# Fitting a nanobody to a charged helix and its neighbouring loops

How can one binder satisfy both a helix carrying charges of either sign and adjacent loops rich in glycine and serine? Charged side chains need suitably placed partners, while such loops offer mostly backbone and small polar groups. This is the problem facing a nanobody against a polymerase nucleotidyl transferase domain-containing protein from Actinomycetes.

Target sequence: MSSTYSKRALERVRKHRKEIGDVLAKYGASNPRLFGSVAQGTARPGSDVDILLDLSDGGPGSRLSRLSGIRLELEELLQMPVDVAYDGLLKHGVSASARTQVIAL

Starting nanobody: QWQLVESGGGLVQAGGSLRLSCTASGFTISNERFGWYRQTAGNEREWVAFINDGGSTSYADSVKGRFTISRDNAKNTVYLQMNSLKPEDTAVYYCAAVDPETHRFSWGQGTPVTVSS

Structure prediction before any mutation:
Amino acid sequence: MSSTYSKRALERVRKHRKEIGDVLAKYGASNPRLFGSVAQGTARPGSDVDILLDLSDGGPGSRLSRLSGIRLELEELLQMPVDVAYDGLLKHGVSASARTQVIAL
Amino acid sequence: QWQLVESGGGLVQAGGSLRLSCTASGFTISNERFGWYRQTAGNEREWVAFINDGGSTSYADSVKGRFTISRDNAKNTVYLQMNSLKPEDTAVYYCAAVDPETHRFSWGQGTPVTVSS
Repeated sequence: MSSTYSKRALERVRKHRKEIGDVLAKYGASNPRLFGSVAQGTARPGSDVDILLDLSDGGPGSRLSRLSGIRLELEELLQMPVDVAYDGLLKHGVSASARTQVIAL
Repeated sequence: QWQLVESGGGLVQAGGSLRLSCTASGFTISNERFGWYRQTAGNEREWVAFINDGGSTSYADSVKGRFTISRDNAKNTVYLQMNSLKPEDTAVYYCAAVDPETHRFSWGQGTPVTVSS
């Protein structure tokens, strides 16, 4: 049974699906997927909304600056803490379990 | 494959206006999101303006109220109207979008804009 905070976070993210897509497109990112405690239903107040995304080659700026820009804009949009990761980071074991429990947006 | 070609850049006095065009070929723009970006030598390209497939727009703080992005799907073209230009707006301007087939960020060749004081 998902926590109340996890259900509310998921509802807010789904409500803003189009705006999230627009933010990602601005930075050359795509394919947003929720992972972590919100996706697992175990989030508590103050938990990050963890978003996994793909980064296109040749996008505007460095990988770090693009991820930072996305995180900041999504935090403003969602009015919740946000963390972002790209799929390349997950290949090195940081979030192997996160790949098994994702919610595509 | 699909291509983006910018035009309309040039030399203009401070306070002046220019209209940039970005014409797509190899695809129709009606379902695509587009951005305008600019770059000065030695710096990363910075976002300027964005338009989504439904026509919603957003702008960097430095250009709000002066620049307007628009689209004309019939002409397969995206525009950037630049008013009240400042020397700080001097840059090479690029339009860009993510190619939905390759998932690569696709840039035009750029059109230079010089704003003299």

All structures and binding effects described here are computed predictions, and none has been measured. Residues are numbered sequentially along each chain, without an antibody numbering scheme.

At the start, the binder's R33 in CDR1 and F50, N52 and D53 in CDR2 face the target's helical residues K18, G21, D22, A25 and K26. Its CDR3 residues V98, H103 and F105, helped by the framework, meet the target's loops around G28 and P60. Each round mutates the best design so far.

## Round 1

Is it true that R33H with N52Y would leave binding unaffected? No, predicted binding drops sharply, and the starting design stays.

The binder's R33 forms a salt bridge with target D22, and its N52 hydrogen-bonds to the same aspartate. Histidine is shorter than arginine and mostly uncharged, while tyrosine is much bulkier than asparagine. Either could disturb this pairing, but the variant has no reliable pose to inspect.

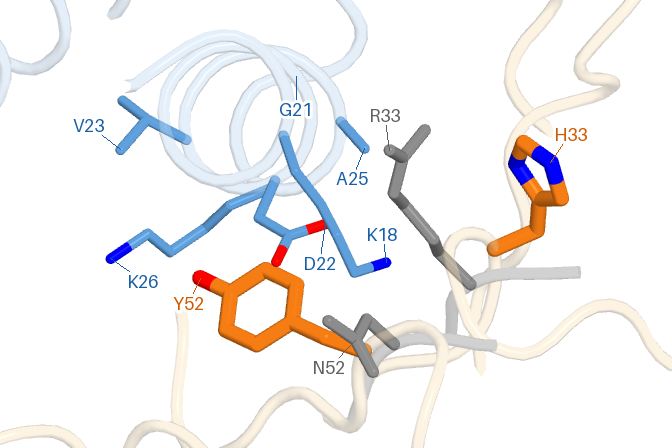
R33H and N52Y overlaid on the earlier pose near target K18, D22 and A25, with old side chains gray, new ones orange and target residues blue. Dashes in these pictures mark polar contacts in a single prediction; the description keeps to bonds found in a majority of the models.

## Round 2

Is N52S with V98L a neutral change for binding? No, it is predicted to be beneficial, and both mutations are carried forward.

Serine gives up the hydrogen bond to target D22 and only grazes it. Leucine, like valine, rests against target G28. Its longer reach may fill the space over the glycine better, though the pair cannot tell us which mutation helps.

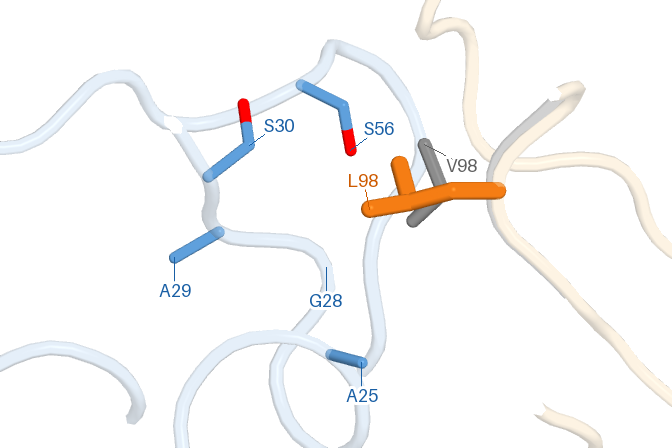
V98L beside target G28, A29 and S30.

## Round 3

Would R33E, S52N and H103G strengthen the binder's grip? No, the modelled grip is far weaker, and none is kept.

Asparagine could restore the hydrogen bond to target D22, but glutamate replaces that aspartate's positive partner with a like charge. Glycine removes a side chain that lightly contacts target S56 and may loosen CDR3. Repulsion is a plausible cause, although the variant cannot be placed with confidence.

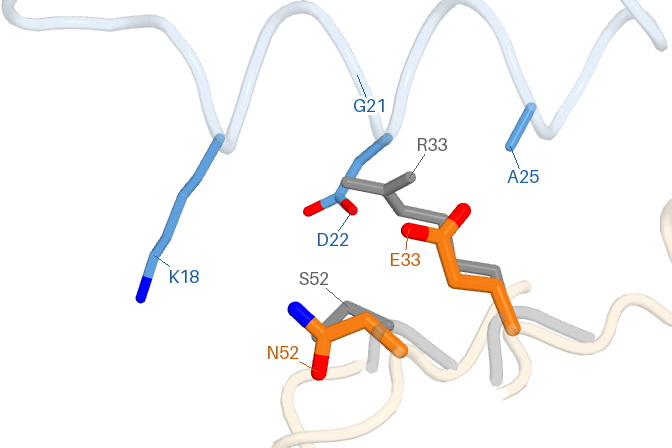
R33E and S52N overlaid on the earlier pose near target K18, G21, D22 and A25.

## Round 4

Is the combination R33N, R104N and F105Q deleterious to binding? Yes, it is predicted to be severely so, and it is dropped.

Asparagine at 33 cannot make the salt bridge to target D22. In CDR3, R104 only brushes target S56, but F105 lies across target G28, G58, G59 and P60. A flat ring suits such exposed backbone, and glutamine probably covers it less well. No dependable pose emerges.

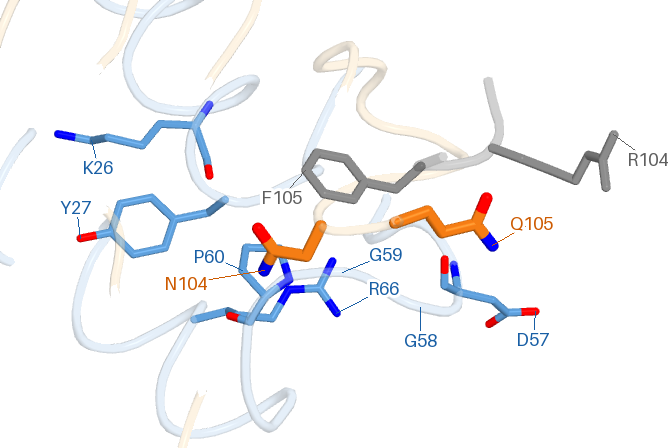
F105Q and R104N overlaid on the earlier pose near target D57, G58, G59 and P60.

## Round 5

Would R33E, S52D and P100V leave binding as it is? No, computed binding falls steeply, and the round 2 design stays.

Two new carboxylates would face target D22, where arginine and serine sat before. The binder's P100 has no lasting target contact but may shape CDR3. The model settles on no clear arrangement, so both explanations are inferences.

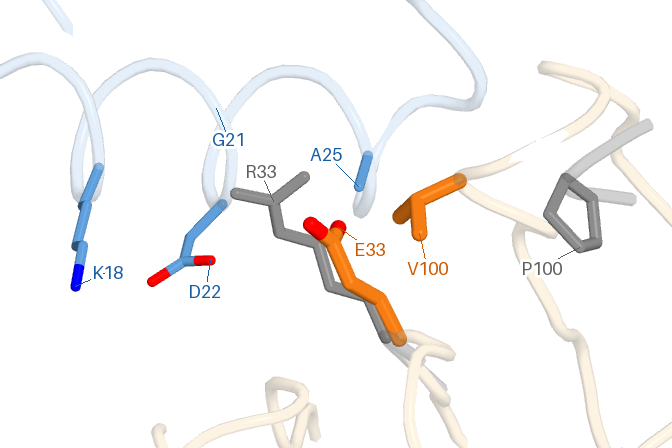
R33E and P100V overlaid on the earlier pose, with target K18, G21, D22 and A25.

## Round 6

Are F50P, L98Y and R104N neutral taken together? No, they are predicted to be highly detrimental and are discarded.

Proline removes the ring that lies against target D22, A25 and K26, and it may distort the binder's strand. Tyrosine may crowd target G28, while R104 has only its faint contact with target S56 to lose. Without a trustworthy pose, the cause remains open.

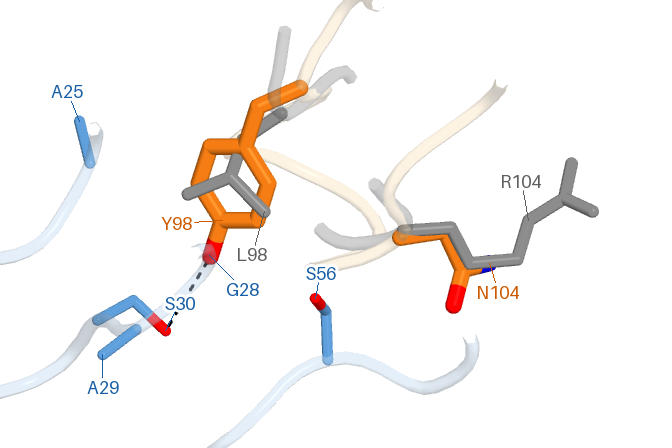
L98Y and R104N with target G28, S30 and S56.

## Round 7

Would R33E, S52D and F105A tighten the hold on the target? No, the predicted hold weakens, and the mutations are not kept.

The binder adopts a different pose. E33 hydrogen-bonds to target S62 and the backbone of L64, in place of arginine's salt bridge to D22, and the binder's D52 finds no steady partner. Where phenylalanine covered the glycine-rich loops, A105 merely skims a patch including target L64, L67 and S68. Like charges and lost packing may together disfavor the original site.

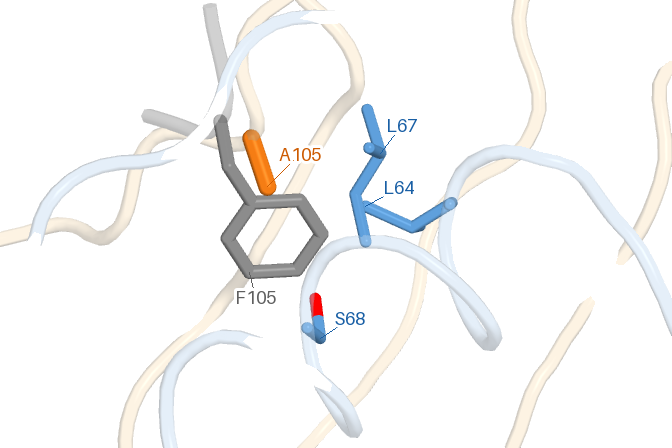
F105A near target L64, L67 and S68, with the old binder overlaid on the new pose.

## Round 8

Is R33S with F50E deleterious to binding? No, it is predicted to be about neutral, and the best design so far remains that of round 2.

The pose nevertheless changes, and both positions leave their contacts around target D22. E50 hydrogen-bonds to target S62 and leans on L64, which the binder's S33 just reaches. New contacts may offset the lost ones, so this result does not show that R33 is dispensable in the original pose.

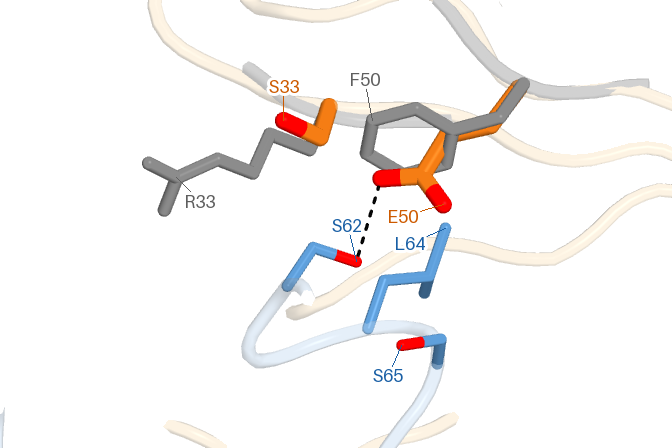
F50E and R33S near target S62, L64 and S65, with the old binder overlaid on the new pose.

## Round 9

Is it true that R33E, S52D and H103G would make no difference to binding? No, binding is expected to drop greatly, and the set is rejected.

As in rounds 5 and 7, two acids replace the residues facing target D22. Here the light histidine contact with target S56 goes too, and no convincing pose results. The recurring losses fit charge repulsion, though a third mutation accompanies the acids each time.

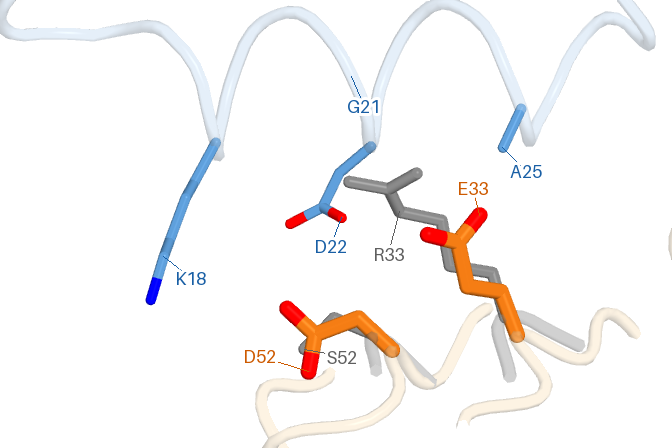
R33E and S52D overlaid on the earlier pose near target K18, G21, D22 and A25.

## Round 10

Is the set R33L, H103Y and R104S neutral for binding? No, it is computed to be very detrimental and is left behind.

Leucine could pack against the helix, but it cannot pair with the charge on target D22. The binder's H103 and R104 make only glancing contact with target S56, so the lost salt bridge is the likelier cause. The variant's placement is too uncertain to confirm this.

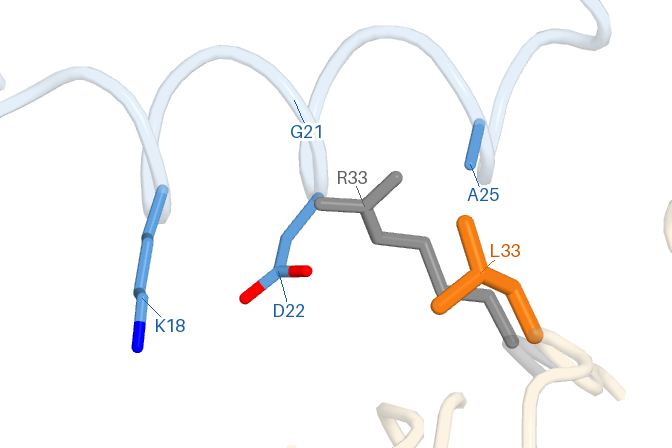
R33L overlaid on the earlier pose near target G21, D22 and A25.

## Round 11

Would E32F, F50N and S52N strengthen the grip? Yes, predicted binding strengthens greatly, and all three are carried forward.

N52 regains its hydrogen bond and packing with target D22. N50 only brushes target D22, A25 and K26, where phenylalanine packed. Position 32 in CDR1 has no steady target contact before or after, so contacts do not explain any part it plays.

Elsewhere, the binder's R33, Y37 and R45 gain hydrogen bonds to the backbone of target K18, A25 and G58, respectively. R33 loses some packing but keeps its salt bridge, and the binder's D53 no longer sits near the like charge of target D22. A smaller residue at 50 may let the surfaces settle together better, but no single mutation can be credited.

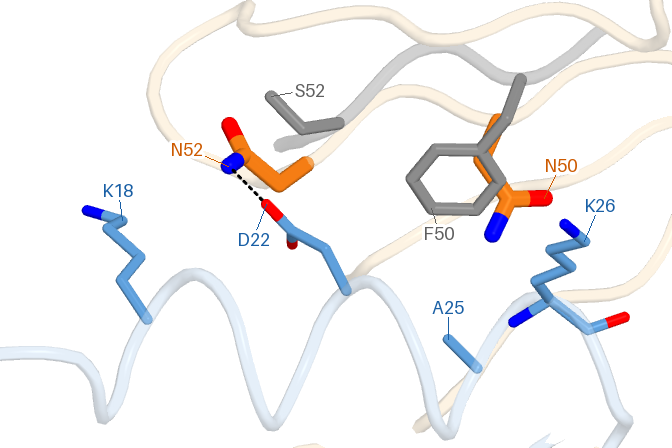
F50N and S52N beside target K18, D22, A25 and K26.

## Round 12

Are R33E, N50F and H103G deleterious together? Yes, the predicted loss is large, and the round 11 design stays.

In that design, R33 pairs with target D22, while H103 hydrogen-bonds to target N31 and, through its own backbone, to target S30. The variant docks differently: E33 pairs with target R63, F50 moves to target S62 and L64, and G103 makes a backbone hydrogen bond with target Y86. These contacts apparently fall well short of replacing the old ones.

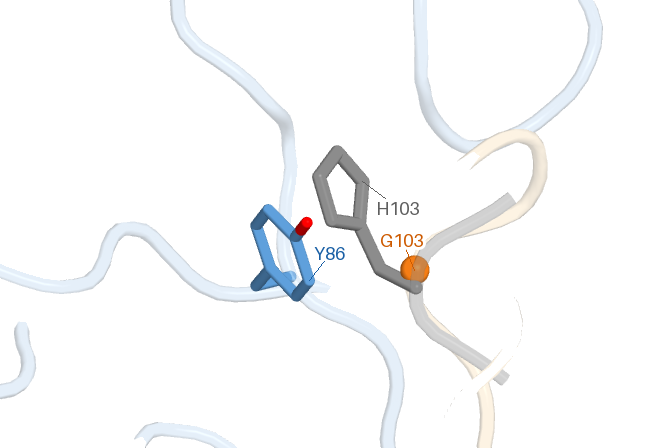
H103G near target Y86, with the old binder overlaid on the new pose.

## Round 13

Would binding be unaffected by R33M, L98W and F105E? No, modelled binding falls sharply, and none is retained.

Methionine lacks the groups with which arginine engages target D22 and the K18 backbone. Tryptophan adds bulk where L98 now rests on target S30, and glutamate puts a charge where F105 covers target G28, A29 and S56. Any of these could contribute, and no firm pose distinguishes them.

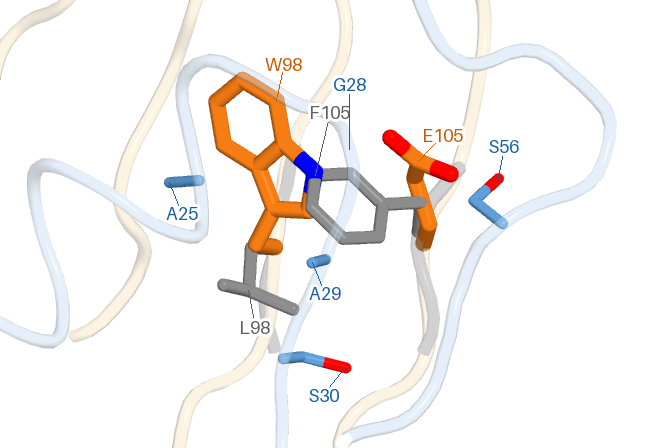
F105E and L98W overlaid on the earlier pose near target G28, A29, S30 and S56.

## Round 14

Is N52Q with L98W a neutral change? No, it is predicted to be strongly detrimental and is not adopted.

Tryptophan spreads beyond target S30 to A25, G28, A29 and S56, while the longer glutamine loses the hydrogen bond to target D22. The pose shifts. The binder's N50 gains a hydrogen bond to the backbone of target A25, but its R33 loses the contacts with target K18, G21 and D22. Added bulk seems to buy local packing at the cost of the salt bridge.

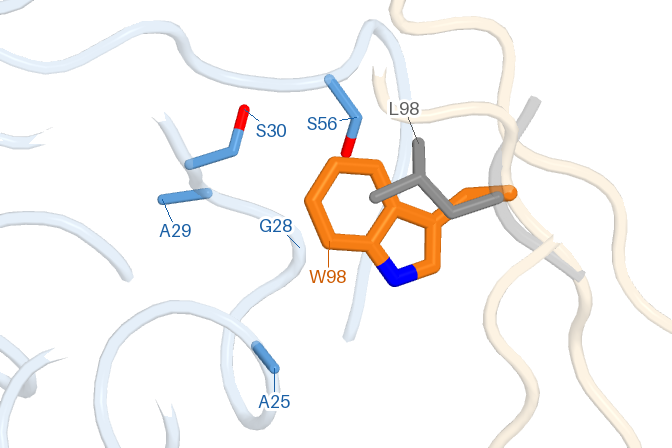
L98W near target A25, G28, A29, S30 and S56, with the old binder overlaid on the new pose.

## Round 15

Would N52V with L98F improve the grip? No, the computed grip is much weaker, and both are set aside.

Valine's side chain cannot hydrogen-bond to target D22, and phenylalanine may fit less easily than leucine against target S30. The variant has no well-defined pose, and the two effects cannot be separated.

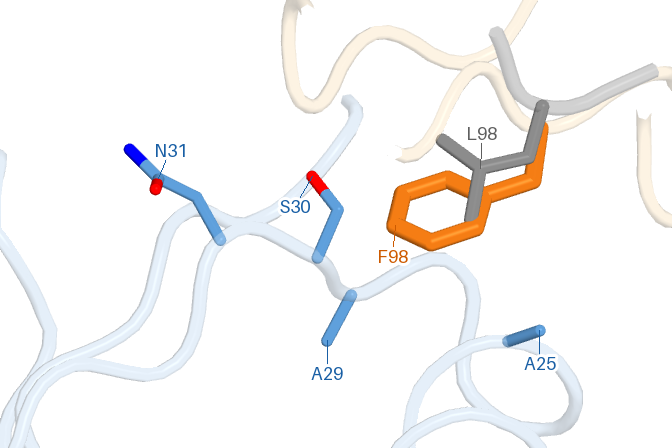
L98F overlaid on the earlier pose near target A25, A29, S30 and N31.

## Round 16

Is N52D with H103G deleterious to binding? Yes, it is predicted to be severely deleterious, and the pair is dropped.

Aspartate matches asparagine in size but turns a hydrogen-bond donor beside target D22 into a like charge. Glycine removes the ring that engages target N31. Both plausibly matter, although no reliable complex is predicted.

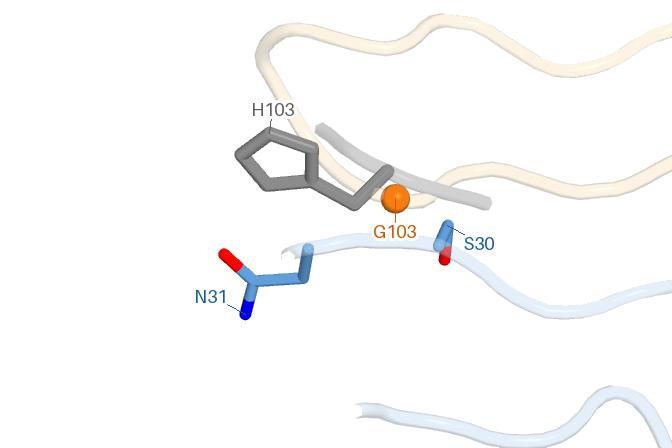
H103G overlaid on the earlier pose near target S30 and N31.

## What this target wants from a binder

The best design overall comes from round 11 and differs from the start by E32F, F50N and V98L. It is predicted to bind far better than the start, with a confidently modelled interface.

Final nanobody: QWQLVESGGGLVQAGGSLRLSCTASGFTISNFRFGWYRQTAGNEREWVANINDGGSTSYADSVKGRFTISRDNAKNTVYLQMNSLKPEDTAVYYCAALDPETHRFSWGQGTPVTVSS

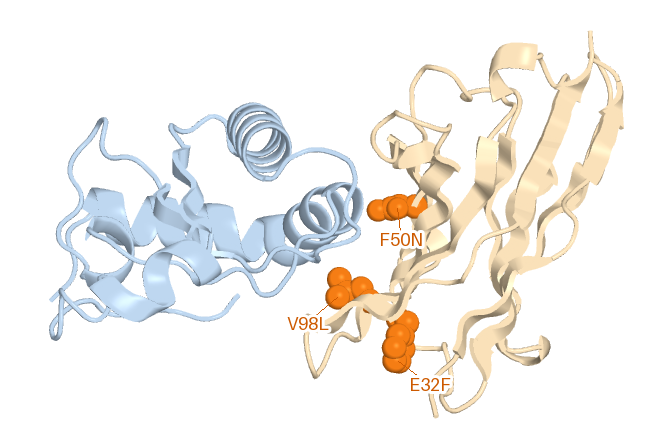
The whole final complex, with the target pale blue, the binder pale orange and the side chains of E32F, F50N and V98L as orange spheres.

Along the helix, the predictions favor complementary charges and hydrogen bonds: arginine at binder position 33 and asparagine at 52 for target D22, and aspartate at 53 for target K18. Serine at 52 also appears in an improved design. The favored combination has a compact asparagine at 50 and phenylalanine at 32, whose separate contributions are unknown.

Over the loops, they favor a medium-sized aliphatic L98 against target S30, a hydrogen-bonding H103 at target N31, and an aromatic F105 across target G28, A29 and S56. The binder's framework completes the interface: Y37 and R45 bond to target backbone, W47 rests on target K26, and E44 and W107 meet the glycine-rich loop.

The predictions argue against acids at binder positions 33 and 52, aromatic bulk at 98, proline at 50, and losing the arginine at 33 or the rings at 103 and 105. Because every mutation comes with others, these preferences are inferred from combinations. The pattern they favor keeps the polar pairing at target D22 intact while the rest of the binder lies against the loops.